# Antibody edits against a DUF2314 domain-containing protein

The target is a DUF2314 domain-containing protein from unclassified Nitrospirota: MFVDAQEMHRKYPATFEVPPDDSLSLLSSGDRVKVSHNGERFWVAVKGIFGNIIAGTVDNFLTCDHPFGQGDVITFEKRHIHSVYKGE

The starting antibody Fv, numbered sequentially along each chain, is: VH: QVQLVQSGAEVKKPGASVKVSCKASGYTVTNLVIHWVRQAPGQGLEWMGEIILKVPVENYNEKFKSRVTMTRDTSTSTVYMELSSLRSEDTAVYYCARGFGIVGLNLWGQGTTVTVSS VL: DIQMTQSPSSLSASVGDRVTITCRASQGINNYLAWYQQKPGKAPKLLIYSASSLQTGVPSRFSGSGSGTDFTFTISSLQPEDIATYYCQQRNSYPYTFGQGTKLEIK

Co-folded model of the target and the binder:
Amino acid sequence: MFVDAQEMHRKYPATFEVPPDDSLSLLSSGDRVKVSHNGERFWVAVKGIFGNIIAGTVDNFLTCDHPFGQGDVITFEKRHIHSVYKGE
Amino acid sequence: QVQLVQSGAEVKKPGASVKVSCKASGYTVTNLVIHWVRQAPGQGLEWMGEIILKVPVENYNEKFKSRVTMTRDTSTSTVYMELSSLRSEDTAVYYCARGFGIVGLNLWGQGTTVTVSS
Amino acid sequence: DIQMTQSPSSLSASVGDRVTITCRASQGINNYLAWYQQKPGKAPKLLIYSASSLQTGVPSRFSGSGSGTDFTFTISSLQPEDIATYYCQQRNSYPYTFGQGTKLEIK
Repeated sequence: MFVDAQEMHRKYPATFEVPPDDSLSLLSSGDRVKVSHNGERFWVAVKGIFGNIIAGTVDNFLTCDHPFGQGDVITFEKRHIHSVYKGE
Repeated sequence: QVQLVQSGAEVKKPGASVKVSCKASGYTVTNLVIHWVRQAPGQGLEWMGEIILKVPVENYNEKFKSRVTMTRDTSTSTVYMELSSLRSEDTAVYYCARGFGIVGLNLWGQGTTVTVSS
Repeated sequence: DIQMTQSPSSLSASVGDRVTITCRASQGINNYLAWYQQKPGKAPKLLIYSASSLQTGVPSRFSGSGSGTDFTFTISSLQPEDIATYYCQQRNSYPYTFGQGTKLEIK
């Protein structure tokens, strides 16, 4: 289960940051986003956006246990995104 | 071990279309991102676009967007690249390749030679 | 589109030489850069990803460095089997453009 970044920000607003709302609304294929799963934060290359659902590929070599690994296609929601890097 | 096997060589006339297949096979066939890259004779590599095997996502190089269509058959783990309105400058070897990590294409098909001649 | 410029376009070196190839991006690409080796009649082979990470099974004489716009690929001690054309590719932004290639020959 991905960590809900928006929920964590609501609970701990001083210490848990989330991306600006406009960066999420402007998200596009080719951007990178950071998510958290099983105690590990990693980057995902965004490949498709379906409303609040994101499909992307895992960028990092992962060191914790996950049902997925580097290069795998995964899906998650905009609420799971901790930060956004715009590719271009 | 995953392998990418492409369809055979094609000879086409200008104005025609070509459809190249890329079959992913092996003991671990996952939801893959398959890229298409071409190489004209004596020239460098050119990225054409990508398609996800098991999700309806295609991202095209804008240079080809009006003429390229990528499709999938998930039951056979096969993707296709179709290039229409062929020109002589489309003569090239067309490769499919699997995306890997943040910066790499670590598995490549054998290549499909497409020759466009009048 | 991000242009990737490789230097030199070709070079000739002796077995045992240190070989350096550079790749310059027309805009910042962080470390989203890969290096490939292509031998005649064969598909390219990934050597380096993330600018400096060695792909599994690639000999340690190959290395990469750089970030932003300027990147370097090095073969520490050239071997006969390293005759190939080498390409960089940026994967920061669509389209994922390649450099024009560097043809490496043995004297």

All structures and binding outcomes here come from computation, not measurement.

## The loops facing target G87, Q70 and R32

The first candidate, heavy V55L + light S93A, is a stronger predicted binder than the starting design. In CDR-L3, alanine trades a hydrogen bond to the backbone of target G87 for packing against that residue. In CDR-H2, leucine keeps valine's faint contact with target A55 and V73 and extends it to T75. Either small nonpolar contact could help, and both edits are carried forward.

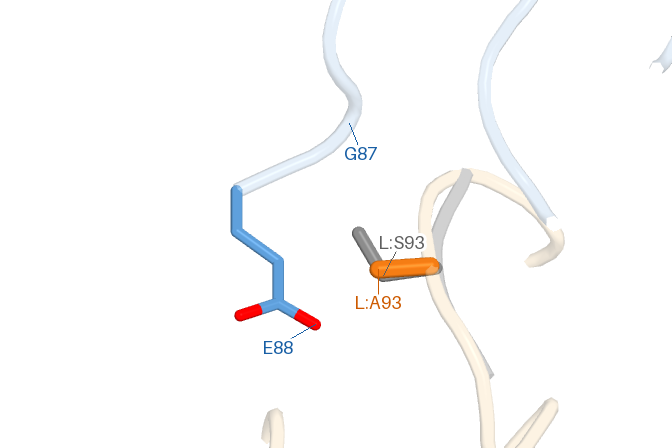
Light S93A is shown near target G87 and E88, with the old side chain gray, the new one orange and target residues blue. Each close-up shows one of several predicted models, with close polar atoms joined by dashes; the text follows the consensus of the predictions, so the two can differ.

With heavy N31S + heavy F100Q added, predicted affinity rises again. Serine in CDR-H1 rests against target V73 as asparagine did. In CDR-H3, glutamine gives up the phenyl ring's packing on target G71, but stays against Q70 and hydrogen-bonds to its backbone. An amide plausibly suits this polar loop better than a ring, although the two edits are not separated. This becomes the best design so far.

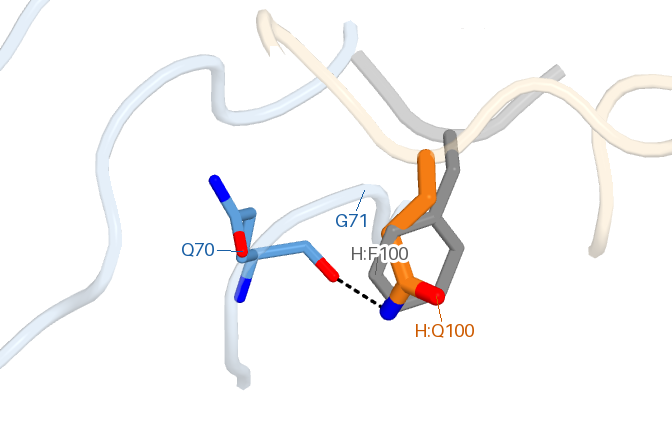
Heavy F100Q is shown with target Q70 and G71.

If light Q27Y + light Y32L is introduced, the binder is expected to bind about equally well. Both sites lie in CDR-L1. The new tyrosine packs against target E88, and leucine preserves the packing on target R32 and Y85, suggesting that a ring is not essential there. Hydrogen bonds from heavy Q100 to target Q70, and from light Y94 and Y96 to target K47, disappear without a net penalty. Neither edit is kept.

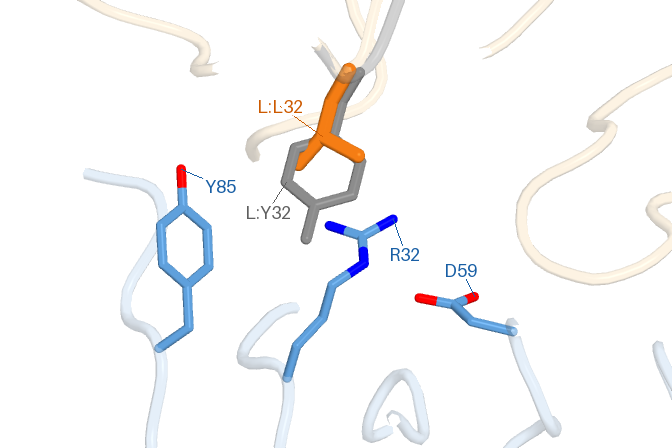
Light Y32L is shown with target R32, D59 and Y85.

## Target K47 and the neighbouring strands

When light Y94D + light Y96V is applied, modelled binding weakens. In the best design so far, both CDR-L3 tyrosines hydrogen-bond to target K47, and light Y94 also lies against target S29 and G30. Aspartate only grazes that pair, and valine makes no lasting contact. Since the previous candidate tolerates losing the bonds to K47, the missing bulk is a likelier cause. Both tyrosines stay.

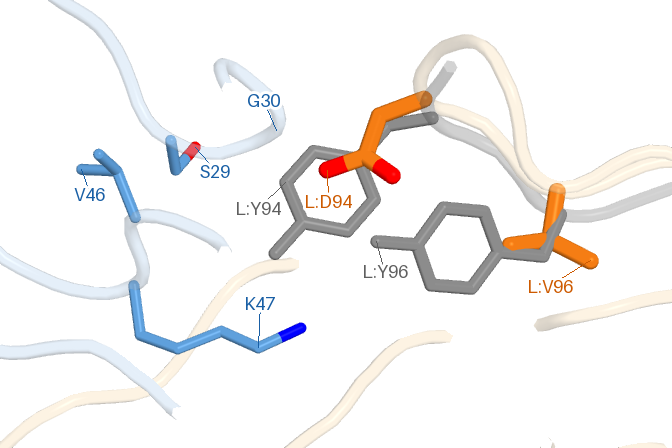
Light Y94D + light Y96V is shown with target S29, G30, V46 and K47.

The heavy E50D + heavy N59D candidate is predicted to bind far less strongly than the best design so far. Both CDR-H2 aspartates form salt bridges with target K47, and heavy D59 hydrogen-bonds to target S29. However, the longer glutamate's packing against the lysine is lost, as is the asparagine's hydrogen bond to its backbone, which a charged carboxylate cannot donate. Fit around this lysine appears to matter more than added charge, and the pair is dropped.

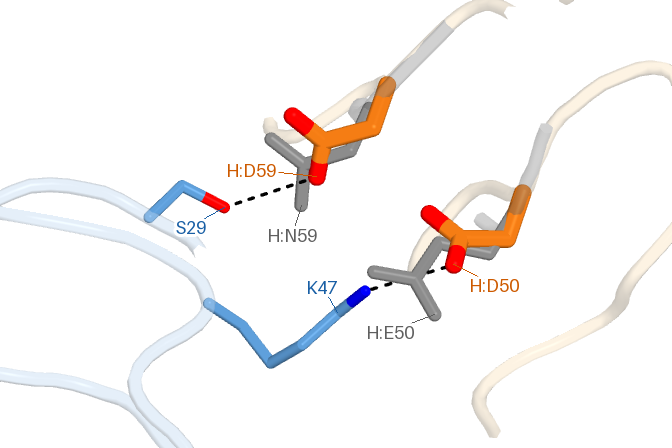
Heavy E50D + heavy N59D is shown with target S29 and K47.

A binder with light Q27Y + light Y94R + light Y96Q is a far weaker predicted hit than the best design so far. It has no reliable modelled placement, so its contacts cannot be read. Light Q27Y appeared earlier in a neutral candidate, which directs suspicion toward the lost tyrosines and a positive arginine placed near target K47. None of the three is retained.

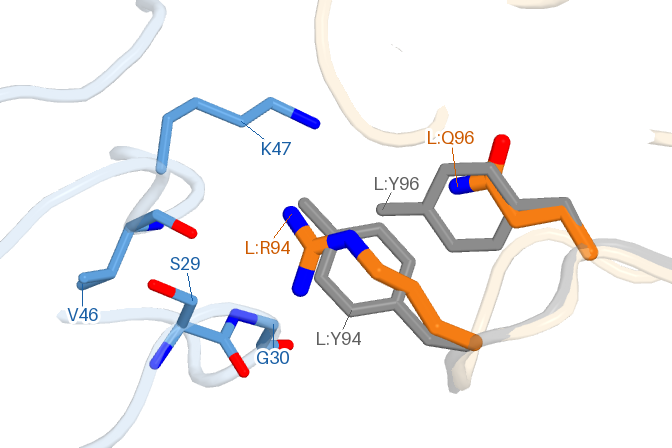
Light Y94R + light Y96Q is overlaid on the earlier design's pose, with target S29, G30, V46 and K47.

With heavy S31Y + heavy I52F, predicted affinity falls steeply, and again the binding geometry is uncertain. Before the edits, serine packs on target V73 and isoleucine on both K47 and V73. Two aromatic rings may be too much for this patch of strand, though no contacts are available to confirm crowding. The smaller residues remain.

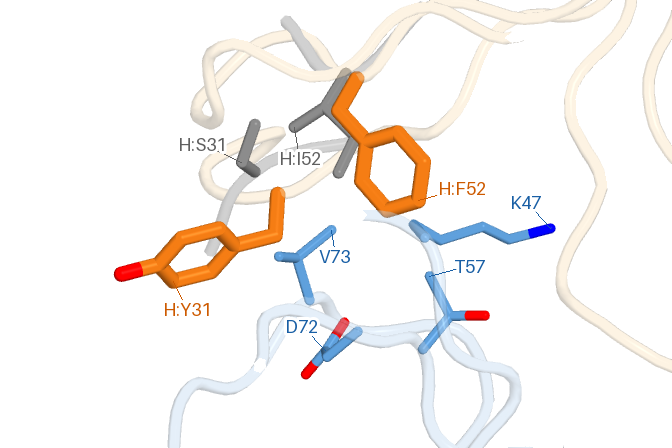
Heavy S31Y + heavy I52F is overlaid on the earlier design's pose, with target K47, T57, D72 and V73.

If heavy L55F + heavy N59K + light Y32H is made, the binder is expected to bind much worse. Phenylalanine packs on target V73 and T75, and histidine maintains contact with R32 and Y85. Lysine, however, merely brushes target S29 and abandons the bond to the K47 backbone. That loss, with a positive charge brought near K47, is a plausible cause but is not isolated. The candidate is set aside.

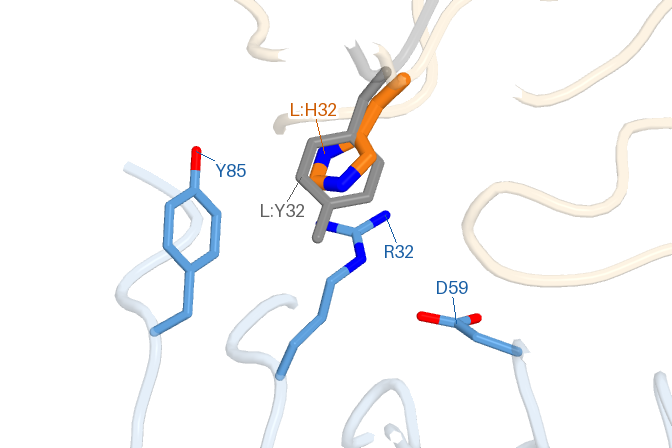
Light Y32H is shown with target R32, D59 and Y85.

When heavy T30R + light Y96D is applied, the modelled interaction weakens. In CDR-H1, arginine replaces threonine's hydrogen bond to target D72 with a salt bridge. Aspartate, despite its complementary charge, does not reach target K47 as tyrosine did, and heavy I102 loses a backbone hydrogen bond to target D59. The same bond vanished in the candidate carrying light Y96V, so the ring may help support CDR-H3. Neither edit is adopted.

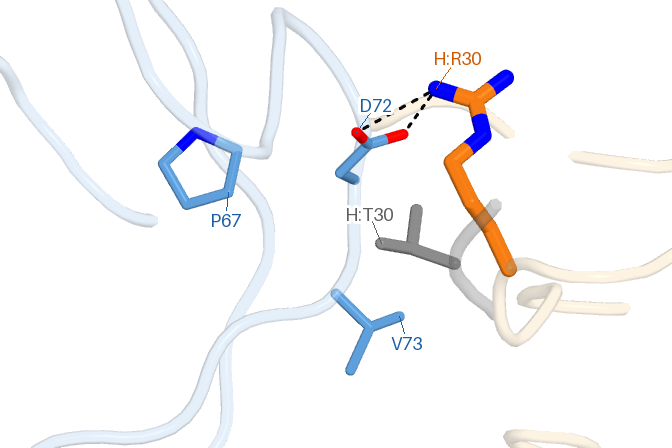
Heavy T30R is shown with target P67, D72 and V73.

The heavy I52L + heavy L55F + heavy N59F candidate is predicted to bind far more weakly than the best design so far. All three new CDR-H2 side chains find packing: leucine on target K47 and V73, heavy F55 on A55, V73 and T75, and heavy F59 on S29 and K47. Yet the bond to the K47 backbone goes, heavy E50 and V57 stop packing on that lysine, and heavy V57 also leaves target G48. The added bulk seems to displace a better arrangement, and it is not kept.

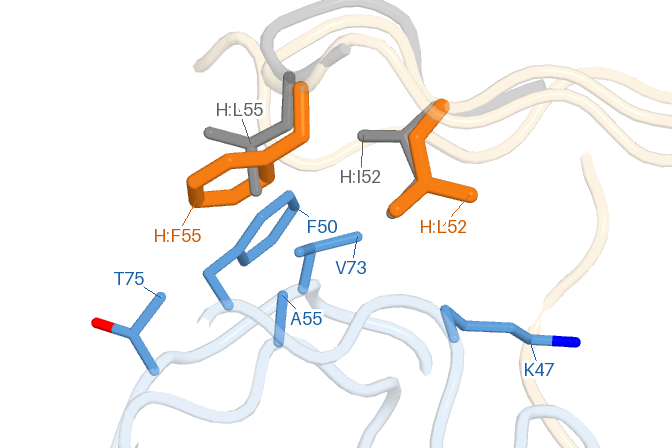
Heavy I52L + heavy L55F is shown with target K47, F50, A55, V73 and T75.

## CDR-H3 and CDR-L1 around target T57, D59 and R32

A binder with heavy I52M + heavy G101F + light Y94P is a much weaker predicted hit, with no dependable bound structure. The edits replace a branched contact with target K47 and V73, put a ring where glycine skirts target V58, D59 and G71, and remove the tyrosine lying on S29 and G30. Any of these could disturb the fit, and all are discarded.

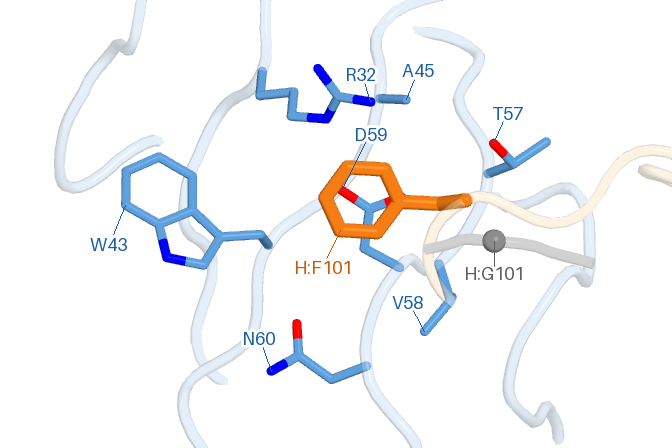
Heavy G101F is overlaid on the earlier design's pose, with target residues including T57, V58 and D59.

With heavy G99E + heavy N106D + light Y32F, predicted affinity rises. Where glycine only skimmed target G71, the CDR-H3 glutamate forms a salt bridge with K47 and a hydrogen bond to T57, despite lying near the like charge of target D59. Heavy V33 now packs on K47, while light Y94 and Y96 lose their bonds to it. Heavy D106 makes no persistent contact, and phenylalanine packs on target R32 and Y85 as tyrosine did. The glutamate is thus the likeliest contributor, though it is not tested alone. All three edits enter the best design so far.

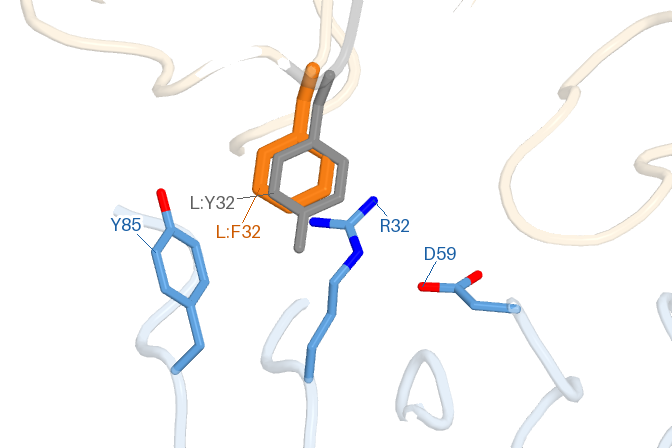
Light Y32F is shown with target R32, D59 and Y85.

If heavy G101F + light F32I is made, the binder is expected to bind far worse. The new ring packs on target Q70, but heavy E99 loses its bond to T57 and heavy V33 its packing on K47 and T57. Isoleucine scarcely reaches target R32 and leaves Y85. Glycine may let CDR-H3 settle close to the target, and isoleucine's branching may fit less well than leucine's did. Both edits are dropped.

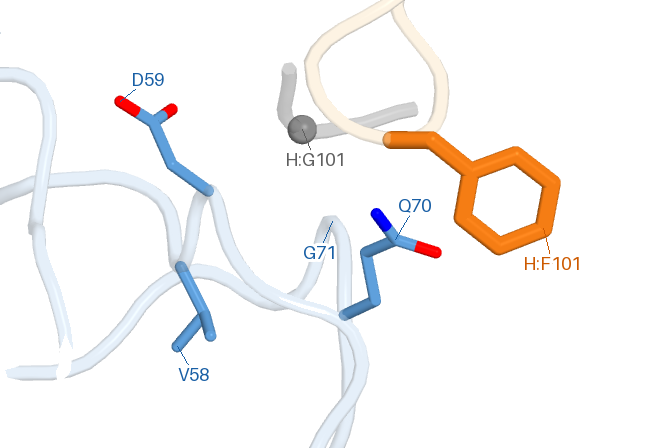
Heavy G101F is shown with target V58, D59, Q70 and G71.

When heavy L55V + light F32Y is applied, modelled binding is about unchanged. Both edits restore starting residues. Valine still grazes target A55 and V73, and tyrosine still packs on R32 and Y85. Neither the longer leucine nor the absence of the hydroxyl therefore seems important to the earlier gains. The best design so far stands.

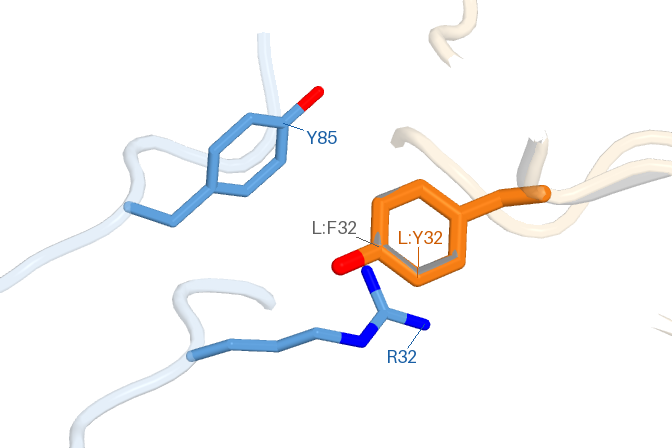
Light F32Y is shown with target R32 and Y85.

The heavy V103S + light F32Y candidate is predicted to bind about as strongly as the best design so far. Serine turns a marginal CDR-H3 contact with target Q70 into a hydrogen bond, heavy Q100 gains contact with the same residue, and tyrosine retains the packing on R32 and Y85. The extra bonding may only repay the cost of displacing water. These edits are not carried forward.

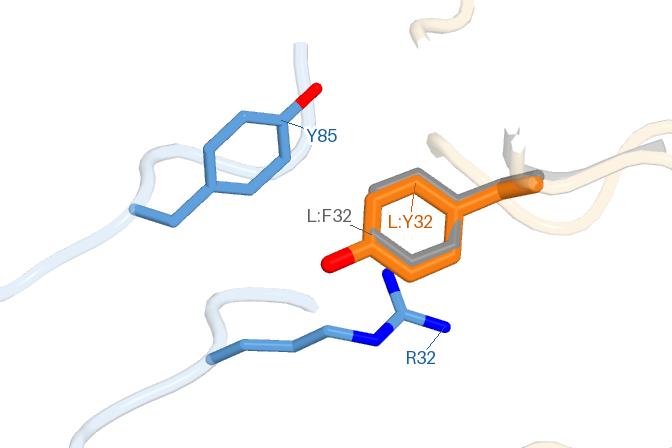
Light F32Y is shown with target R32 and Y85.

## The interface as a whole

The best design overall carries heavy N31S + V55L + G99E + F100Q + N106D and light Y32F + S93A. It is predicted to bind far better than the start, with a confidently modelled interface. Its sequence is: VH: QVQLVQSGAEVKKPGASVKVSCKASGYTVTSLVIHWVRQAPGQGLEWMGEIILKLPVENYNEKFKSRVTMTRDTSTSTVYMELSSLRSEDTAVYYCAREQGIVGLDLWGQGTTVTVSS VL: DIQMTQSPSSLSASVGDRVTITCRASQGINNFLAWYQQKPGKAPKLLIYSASSLQTGVPSRFSGSGSGTDFTFTISSLQPEDIATYYCQQRNAYPYTFGQGTKLEIK

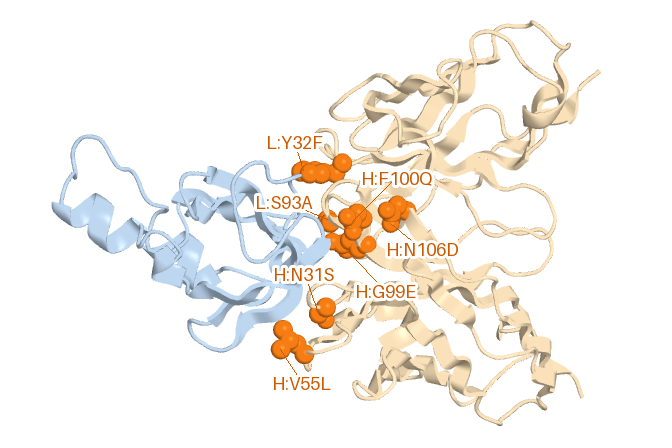
The final complex is shown with the target pale blue, the binder pale orange and the side chains that differ from the start as orange spheres.

The predictions favor a binder organized around target K47. Glutamates at heavy 50 and 99 pair with its charge, heavy V33, I52 and V57 pack against it, and asparagine at heavy 59 bonds to its backbone. Along CDR-H3, they favor glutamine at heavy 100 for the backbone of target Q70, glycine at heavy 101, and heavy I102 against target D59. Small residues at heavy 30 and 31 cover target D72 and V73, and either valine or leucine serves at heavy 55.

On the light chain, the predictions favor phenylalanine or tyrosine at position 32 against target R32 and Y85, with leucine also tolerated. Light R91 and N92 hydrogen-bond to those same target residues, alanine at light 93 fits beside target G87 and E88, and tyrosines at light 94 and 96 appear useful mainly for their bulk.

The changes to avoid are replacing heavy I52, N59 or either CDR-L3 tyrosine, shortening heavy E50, placing positive charge near target K47, and adding rings at heavy 31, 55 or 101. Each occurs only in candidates with weaker predicted binding, though always alongside other edits, so the evidence is firmest where the pattern repeats.